# Designing a minibinder against a bacterial sugar acetyltransferase

Target sequence: MTLARYVILGAGGHGRVLLSMLRALTGEVIGIVDVNPALKGKTVDDARVLGTDDVLETLDRTVLLVNGIGSVGSTERRQSAFESAKAKGFTFATVVHPRSIVDAATVLEEGSQVFAGAIVQTGSLIGANTILNSGATIDHDCRIARHCHIAPGSVLSGHVSVGGGTHIGAGATVIQGVTIGAGCVVGAGSVVIGDLPTGSKVVGSPAKPL

Starting binder: RVLRALGATLEERDGILYARVPKRRYTRDDYRRIRPEYQILVIAPVPNEDGEQDVLLVLRPRASR

Co-folded model of the target and the binder:
């Protein structure tokens, strides 16, 4: 019988939250991989930093990766790490916090992460490598594409679509039926009341271009 | 036992259930059947010995009542 063995990508704050969560789920965390070579051999929250991305070449491909690279605006580093590891033959775990509420009629794609207090309502799809961070609410029939970060406490109303690589800032609200394109950045606390084209950066209530 | 009907290989550690199901047998209907009885904490496709894939499910039984 195979138990789950994990390696976390990234030693920053998001990675530390995932480490704490995985330990609560009794998973074996083998270590952390971080691009900063000065961290090799050091300990972060009692987990060893194994080295840089080069370490992945030496790992058994049955090890499950967990993407600990977060975003505060740009999701590009998180996306690149996911794609690079997939090209090397690794699999990412989908991880769901026991204190989240995820409806049975939802889809969670590979490597999506659902944190404490997050809510995912019926009919919604959460794309690969996407973060639903603490307390975020995804209402019914939303489609969140790959590589997104839905930051803590944000609210997406029903029938919202979000394009790949988009960052929805902490506490932002998106009203029903809105389509947000790929690569957008919605500033923290913003209220989005209309569609956003690909690459938009908006802030405020109502949200307006920066 | 919905997990055994799927042909799952099962192991328990500290109240957490680890189930491996051949990926070709695992469907959205099975996902829906598992959810009432277990919290699904981790889902991952994993390679098996035949060069195909299984789905690994890490589950916690829901509290009774």
């Amino acid at each position: 019988m195979t138990l789950a063995r994990y390696v976390i990508l990234g030693a920053g704050g998001h990675g530390r939250v995932l480490l704490s969560m995985l330990r609560a789920l009794t998973g074996e965390v083998i270590g952390i991989v971080d691009v900063n070579p000065a961290l090799k051999g050091k300990t972060v929250d009692d987990a060893r930093v194994l080295g840089t991305d080069d370490v992945l070449e030496t790992l058994d491909r049955t090890v499950l990766l967990v993407n600990g690279i977060g975003s505060v605006g740009s999701t590009e580093r998180r996306q690149s790490a996911f794609e690079s590891a997939k090209a090397k033959g690794f699999t990412f775990a989908t991880v769901v916090h026991p204190r989240s509420i995820v409806d049975a009629a939802t889809v969670l794609e590979e490597g999506s992460q659902v944190f404490a207090g997050a809510i995912v309502q019926t009919g919604s799809l959460i794309g690969a490598n996407t973060i639903l961070n603490s307390g975020a609410t995804i209402d019914h029939d939303c489609r969140i594409a790959r590589h997104c970060h839905i930051a803590p406490g944000s609210v997406l109303s029903g029938h919202v679509s979000v394009g790949g690589g988009t960052h929805i800032g902490a506490g932002a609200t998106v009203i029903q039926g809105v389509t947000i394109g790929a690569g957008c950045v919605v500033g923290a606390g913003s209220v989005v009341i209309g569609d956003l084209p690909t690459g938009s950066k908006v802030v405020g209530s109502p949200a307006k271009p920066l | 036992r919905v997990l055994r009907a799927l042909g799952a290989t099962l192991e328990e550690r500290d109240g957490i259930l680890y189930a491996r199901v051949p990926k070709r047998r695992y469907t959205r209907d099975d996902y829906r059947r598992i959810r009432p009885e277990y919290q699904i904490l981790v889902i991952a496709p994993v390679p098996n010995e035949d060069g195909e894939q299984d789905v690994l499910l890490v589950l916690r039984p829901r509290a009774s009542r």

Every structure and binding outcome here is computed, and none has been measured.

## The binder's third strand and second helix

The first variant makes two binder mutations, L41Y and P45D. L41 lies against target L25 and P98 and shares a backbone hydrogen bond with target V96. P45, on the same strand, rests on target T91 and hydrogen-bonds to it through its backbone. Is this variant predicted to bind more strongly?

Prediction: Yes, it appears to, and it becomes the incumbent, the design to beat. Y41 keeps leucine's contacts, while D45 only grazes target L64 and T91. The aromatic ring may cover the nonpolar patch better, but neither mutation can be credited alone.

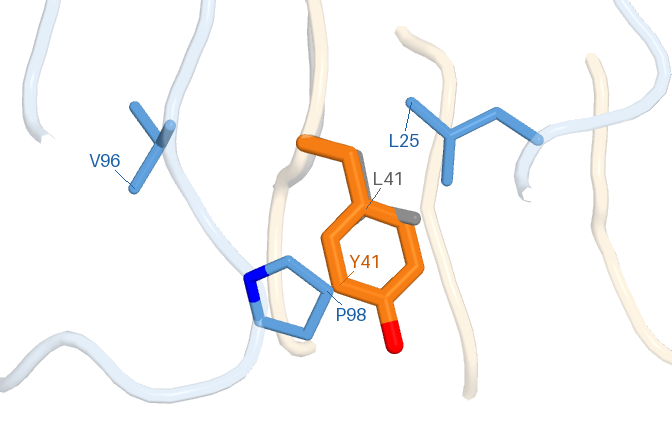
L41Y beside target L25, V96 and P98, with the old side chain gray, the new one orange and the target's residues blue. The close-ups each come from a single predicted structure, whose polar contacts are dashed; the text goes by what most predictions agree on, which may be fewer bonds.

R32N changes a helix residue that brushes target A104 and A105, and I40V shortens a strand residue that brushes target V96. Is the variant a worse binder than the incumbent in the model?

Prediction: Yes, it binds worse. N32 retains only a faint contact with A104, V40 still brushes V96, and binder Q39 loses its hydrogen bond to target P98. Either shortening could be responsible.

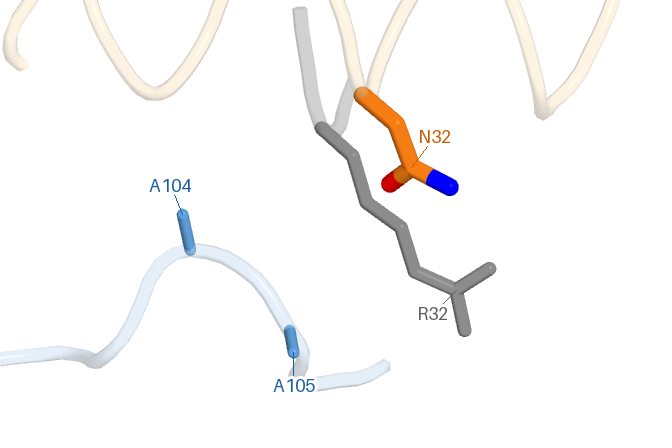
R32N near target A104 and A105.

R35A removes a helix arginine that lies against target V102 and A104 and hydrogen-bonds to the V102 backbone. Does it reduce predicted affinity?

Prediction: No, affinity seems to increase, and the mutation is kept. A35 still meets A104, and binder Y31 now does too. A small, helix-friendly residue may let the helix settle closer, outweighing the lost hydrogen bond.

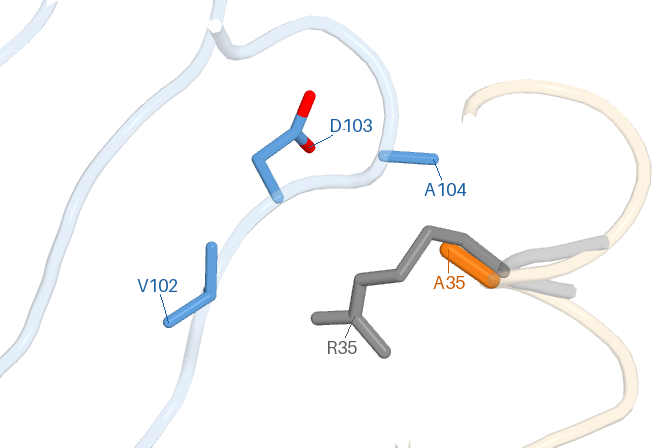
R35A beside target V102, D103 and A104.

Q39R and A44L both alter the third strand. Q39 lightly contacts target V96, H97, P98 and S100, while A44 sits against target L64 and A93. Gain, loss, or wash?

Prediction: A large loss. The model cannot place the binder reliably, so there are no new contacts to read. Leucine may crowd the site at 44, though the arginine could also contribute.

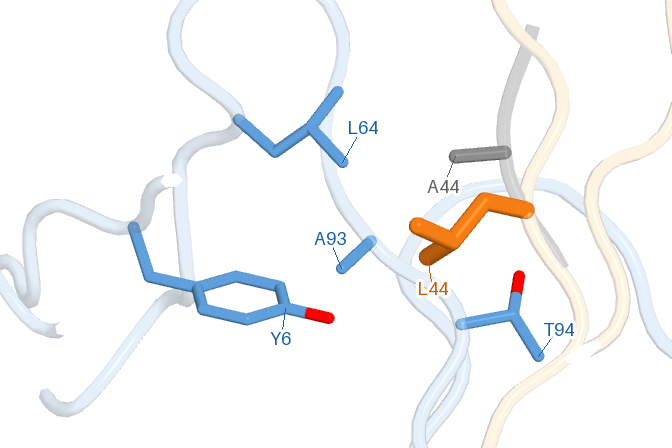
A44L with target Y6, L64, A93 and T94.

P36A replaces a helix proline lying against target A104, and L56A trims a fourth-strand leucine that skims target A4 and L64. Is this pair predicted to bind more strongly?

Prediction: No, it appears to bind more weakly. A36 hardly reaches A104, A56 has no lasting target contact, and contacts elsewhere with target L3, L25 and A104 disappear. Lost nonpolar bulk is a plausible cause, at either position.

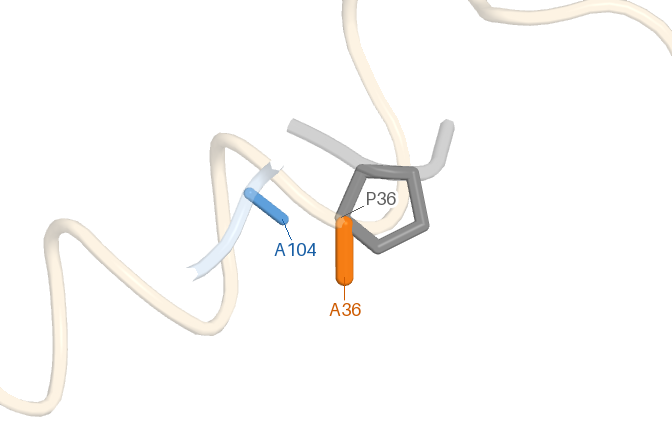
P36A near target A104.

P36M replaces the same proline beside target A104, this time alone. Does the modelled binder get worse?

Prediction: No, it binds better and becomes the incumbent. M36 only grazes A104, and binder Y31 loses its contact there, so the contacts do not explain the gain. Removing proline might ease the helix's local geometry.

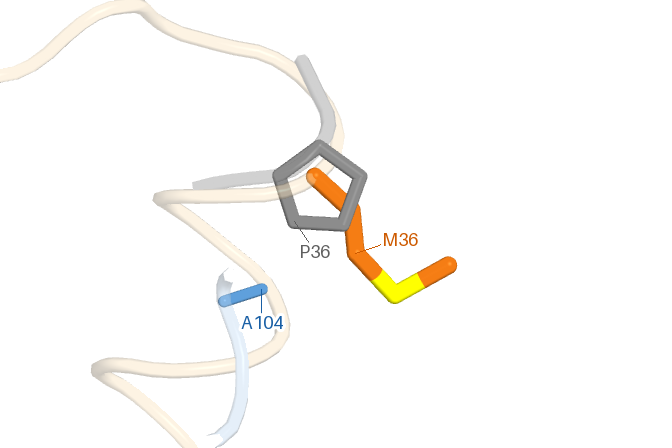
P36M near target A104.

## The middle of the third strand

V42G removes the binder side chain that rests on target Y6. Does it reduce predicted affinity?

Prediction: Yes, affinity seems to fall sharply. G42 merely skims target T94, and binder Y18 and Q39 lose hydrogen bonds to the target. Glycine probably leaves a gap and loosens the strand that pairs with the target.

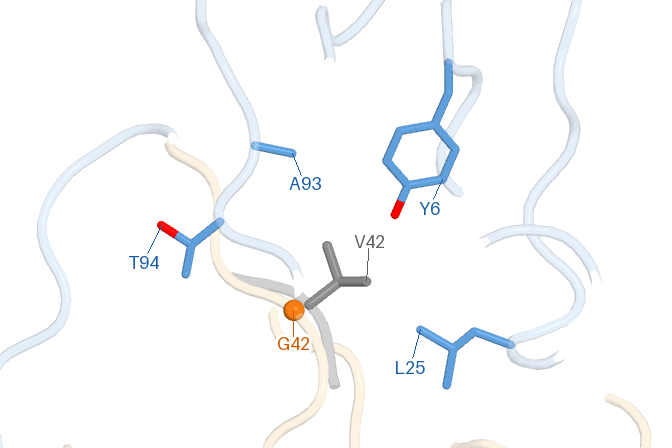
V42G with target Y6, L25, A93 and T94.

A44V enlarges the alanine nestled against target L64 and A93. Gain, loss, or wash?

Prediction: A large loss. V44 touches the same two residues, so the added bulk finds no new partner. Together with the leucine variant, this suggests a site too tight for branched side chains.

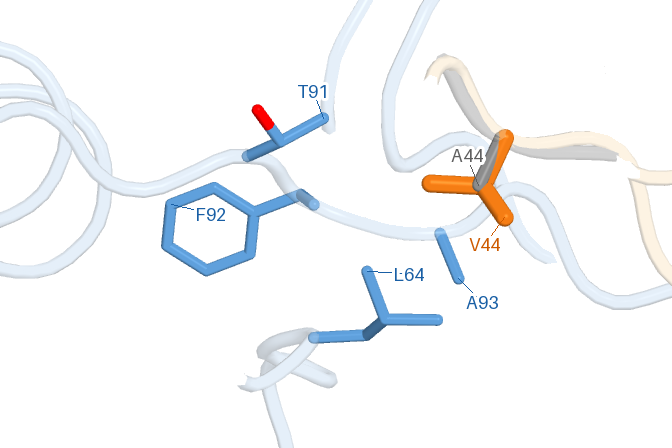
A44V with target L64, T91, F92 and A93.

## Around target A104 and Y6

M36E puts a negative charge where the binder's methionine grazes target A104. Is it predicted to bind more strongly?

Prediction: No, it appears comparable, and M36 stays. Glutamate makes the same slight contact, suggesting that this position is largely exposed and tolerates charge.

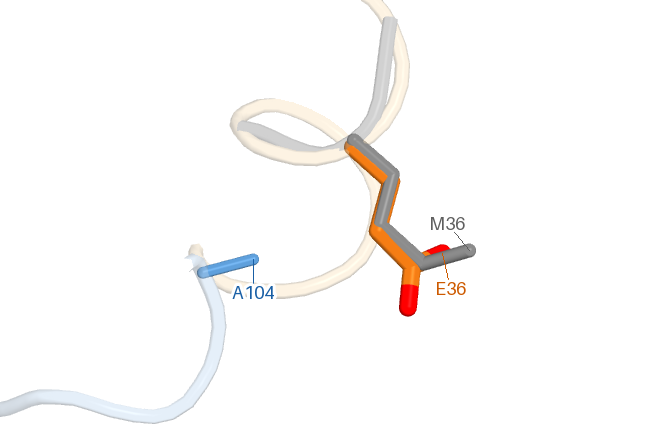
M36E near target A104.

V42I adds a carbon to the strand valine on target Y6. Is the modelled binder worse than the incumbent?

Prediction: No, it binds about the same, and V42 stays. Isoleucine contacts target L25 and V95 instead. Both side chains are nonpolar and branched near the backbone, which probably supports the strand as glycine cannot.

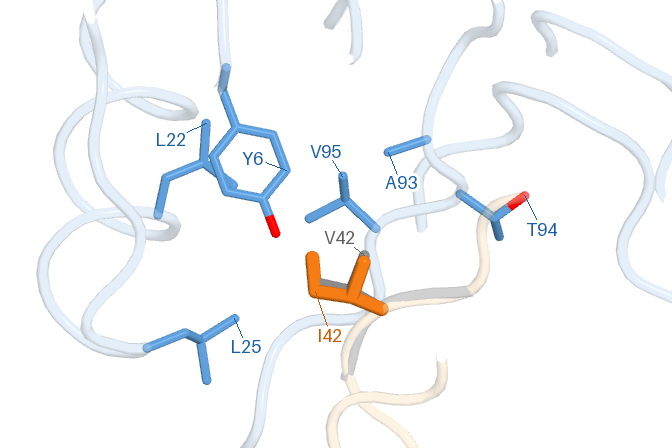
V42I with target Y6, L25 and V95.

M36E, at the light contact with target A104, now comes with D50R, which reverses a charge in a binder loop that has no lasting target contact. Does the pair reduce predicted affinity?

Prediction: No, affinity seems steady, and neither is kept. E36 grazes A104 and R50 still finds no partner, so both charges probably face solvent.

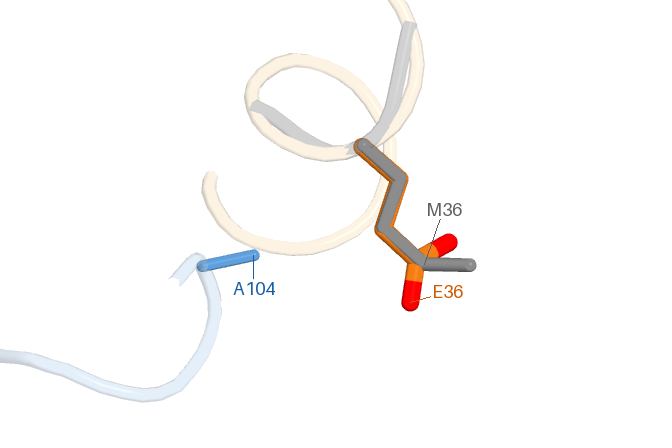
M36E near target A104, in the variant with D50R.

## The binder's sheet and the target's N-terminal region

D30A changes a helix residue that does not consistently reach the target. L56Y enlarges the fourth-strand leucine, which in the incumbent lies against target A4. Gain, loss, or wash?

Prediction: A gain, and both are carried forward. Y56 covers target L3 and A4 and hydrogen-bonds to the A4 backbone, although some contacts with target T26 and L64 lapse. Tyrosine's ring and hydroxyl offer a likely explanation, but A30 may also help by stabilizing the helix.

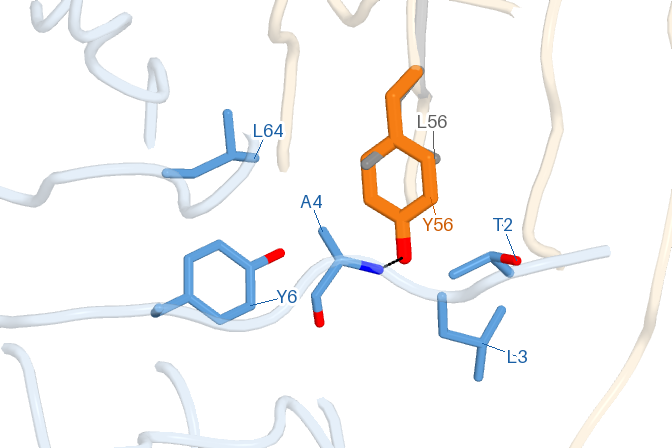
L56Y with target L3, A4 and Y6.

R20F replaces a second-strand arginine that lies along target M1 and hydrogen-bonds to the backbone of target T2. Is it predicted to bind more strongly?

Prediction: No, it appears comparable, and R20 stays. F20 keeps the M1 contact but lacks the hydrogen bond, and binder Y56 loses its contact with target L3. Added nonpolar surface may offset those losses.

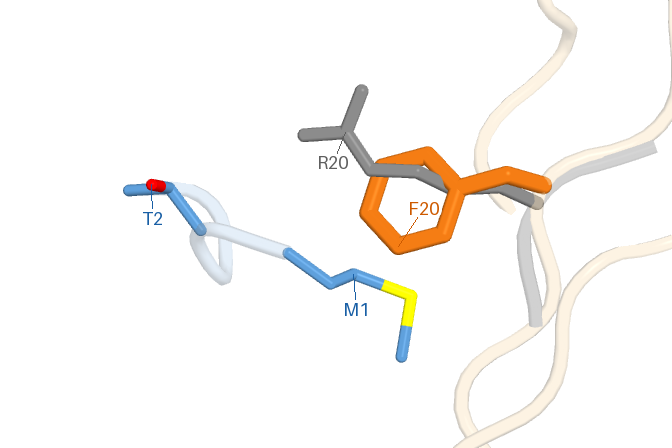
R20F beside target M1 and T2.

T9R lengthens a first-strand residue resting on target M1. Does the modelled binder get worse?

Prediction: No, it binds about the same, and T9 stays. R9 only brushes M1, and binder R28 loses its contact with target V107. The target's chain end may be too mobile to discriminate much.

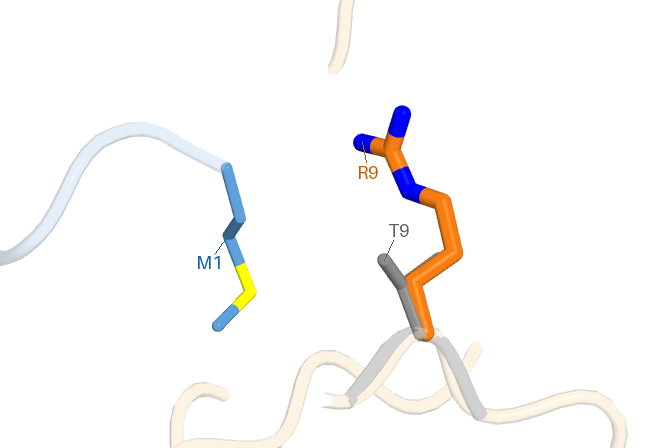
T9R beside target M1.

V58K puts a positive charge on the fourth strand, where valine skims target Y6. Does it reduce predicted affinity?

Prediction: Yes, affinity seems to decrease. K58 hydrogen-bonds to the backbone of target L25, but binder I16 loses its contact with L25 and binder Y18 its hydrogen bond to target T26. Partly burying a charge and disturbing the neighbors probably costs more than the new bond returns.

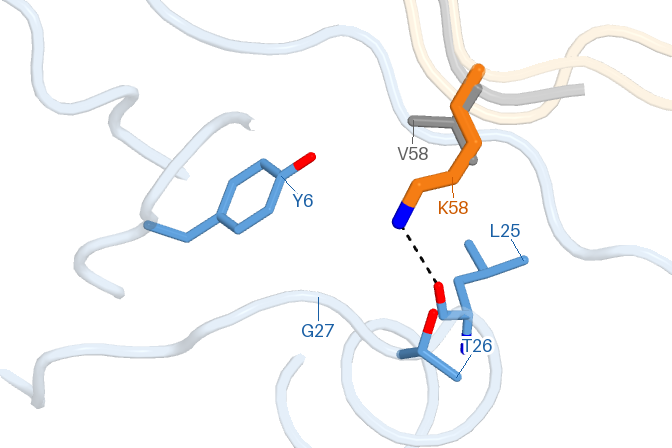
V58K with target Y6, L25 and T26.

## The helix beside target A104

M36E is now tried on the incumbent carrying A30 and Y56, again replacing the methionine at the fringe of target A104. Gain, loss, or wash?

Prediction: A wash, so M36 stays. E36 sits more fully against A104 without evident benefit, again suggesting a tolerant position.

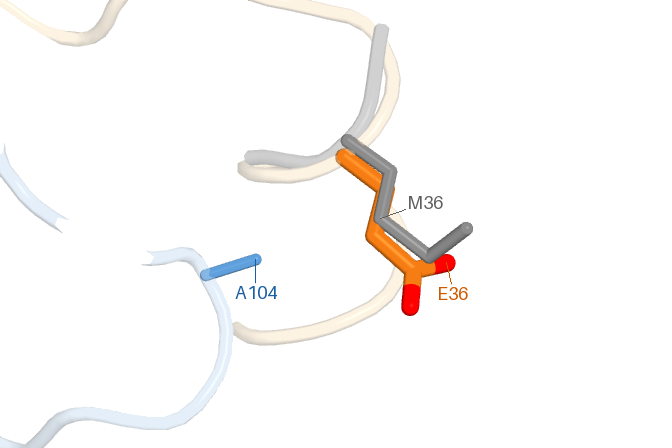
M36E beside target A104.

## The whole interface

The best design carries D30A, R35A, P36M, L41Y, P45D and L56Y. It is predicted to bind far better than the start, with a confidently modelled interface.

Final binder: RVLRALGATLEERDGILYARVPKRRYTRDAYRRIAMEYQIYVIADVPNEDGEQDVYLVLRPRASR

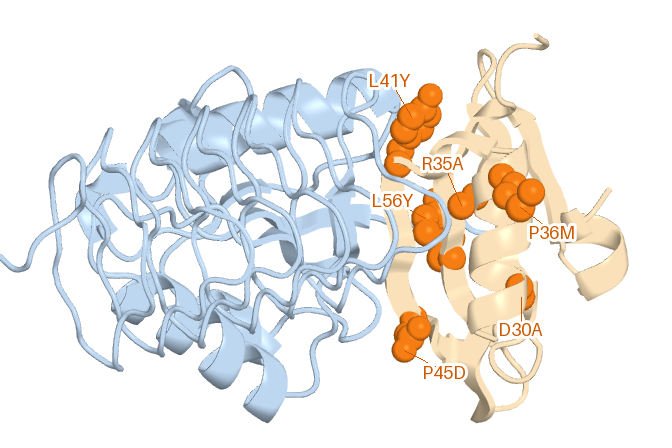
The final complex, with the target pale blue, the binder pale orange and the side chains that differ from the start as orange spheres.

The predictions favor a binder whose third strand pairs with the target backbone, position 41 with target V96 and position 43 with target T94. Along that strand, tyrosine suits 41 over target L25 and P98, valine or isoleucine suits 42, and 44 should stay as small as alanine against target L64 and A93.

Near target A104, they favor alanine at binder position 35 and methionine or glutamate at 36. Tyrosine at 56 fits target L3 and A4, though its benefit, like that of Y41, appears only alongside another mutation. Binder positions 9, 20 and 50 tolerate the changes tried. The predictions argue against glycine at 42, added bulk at 44 and lysine at 58, and against trimming 32 with 40 or 36 with 56.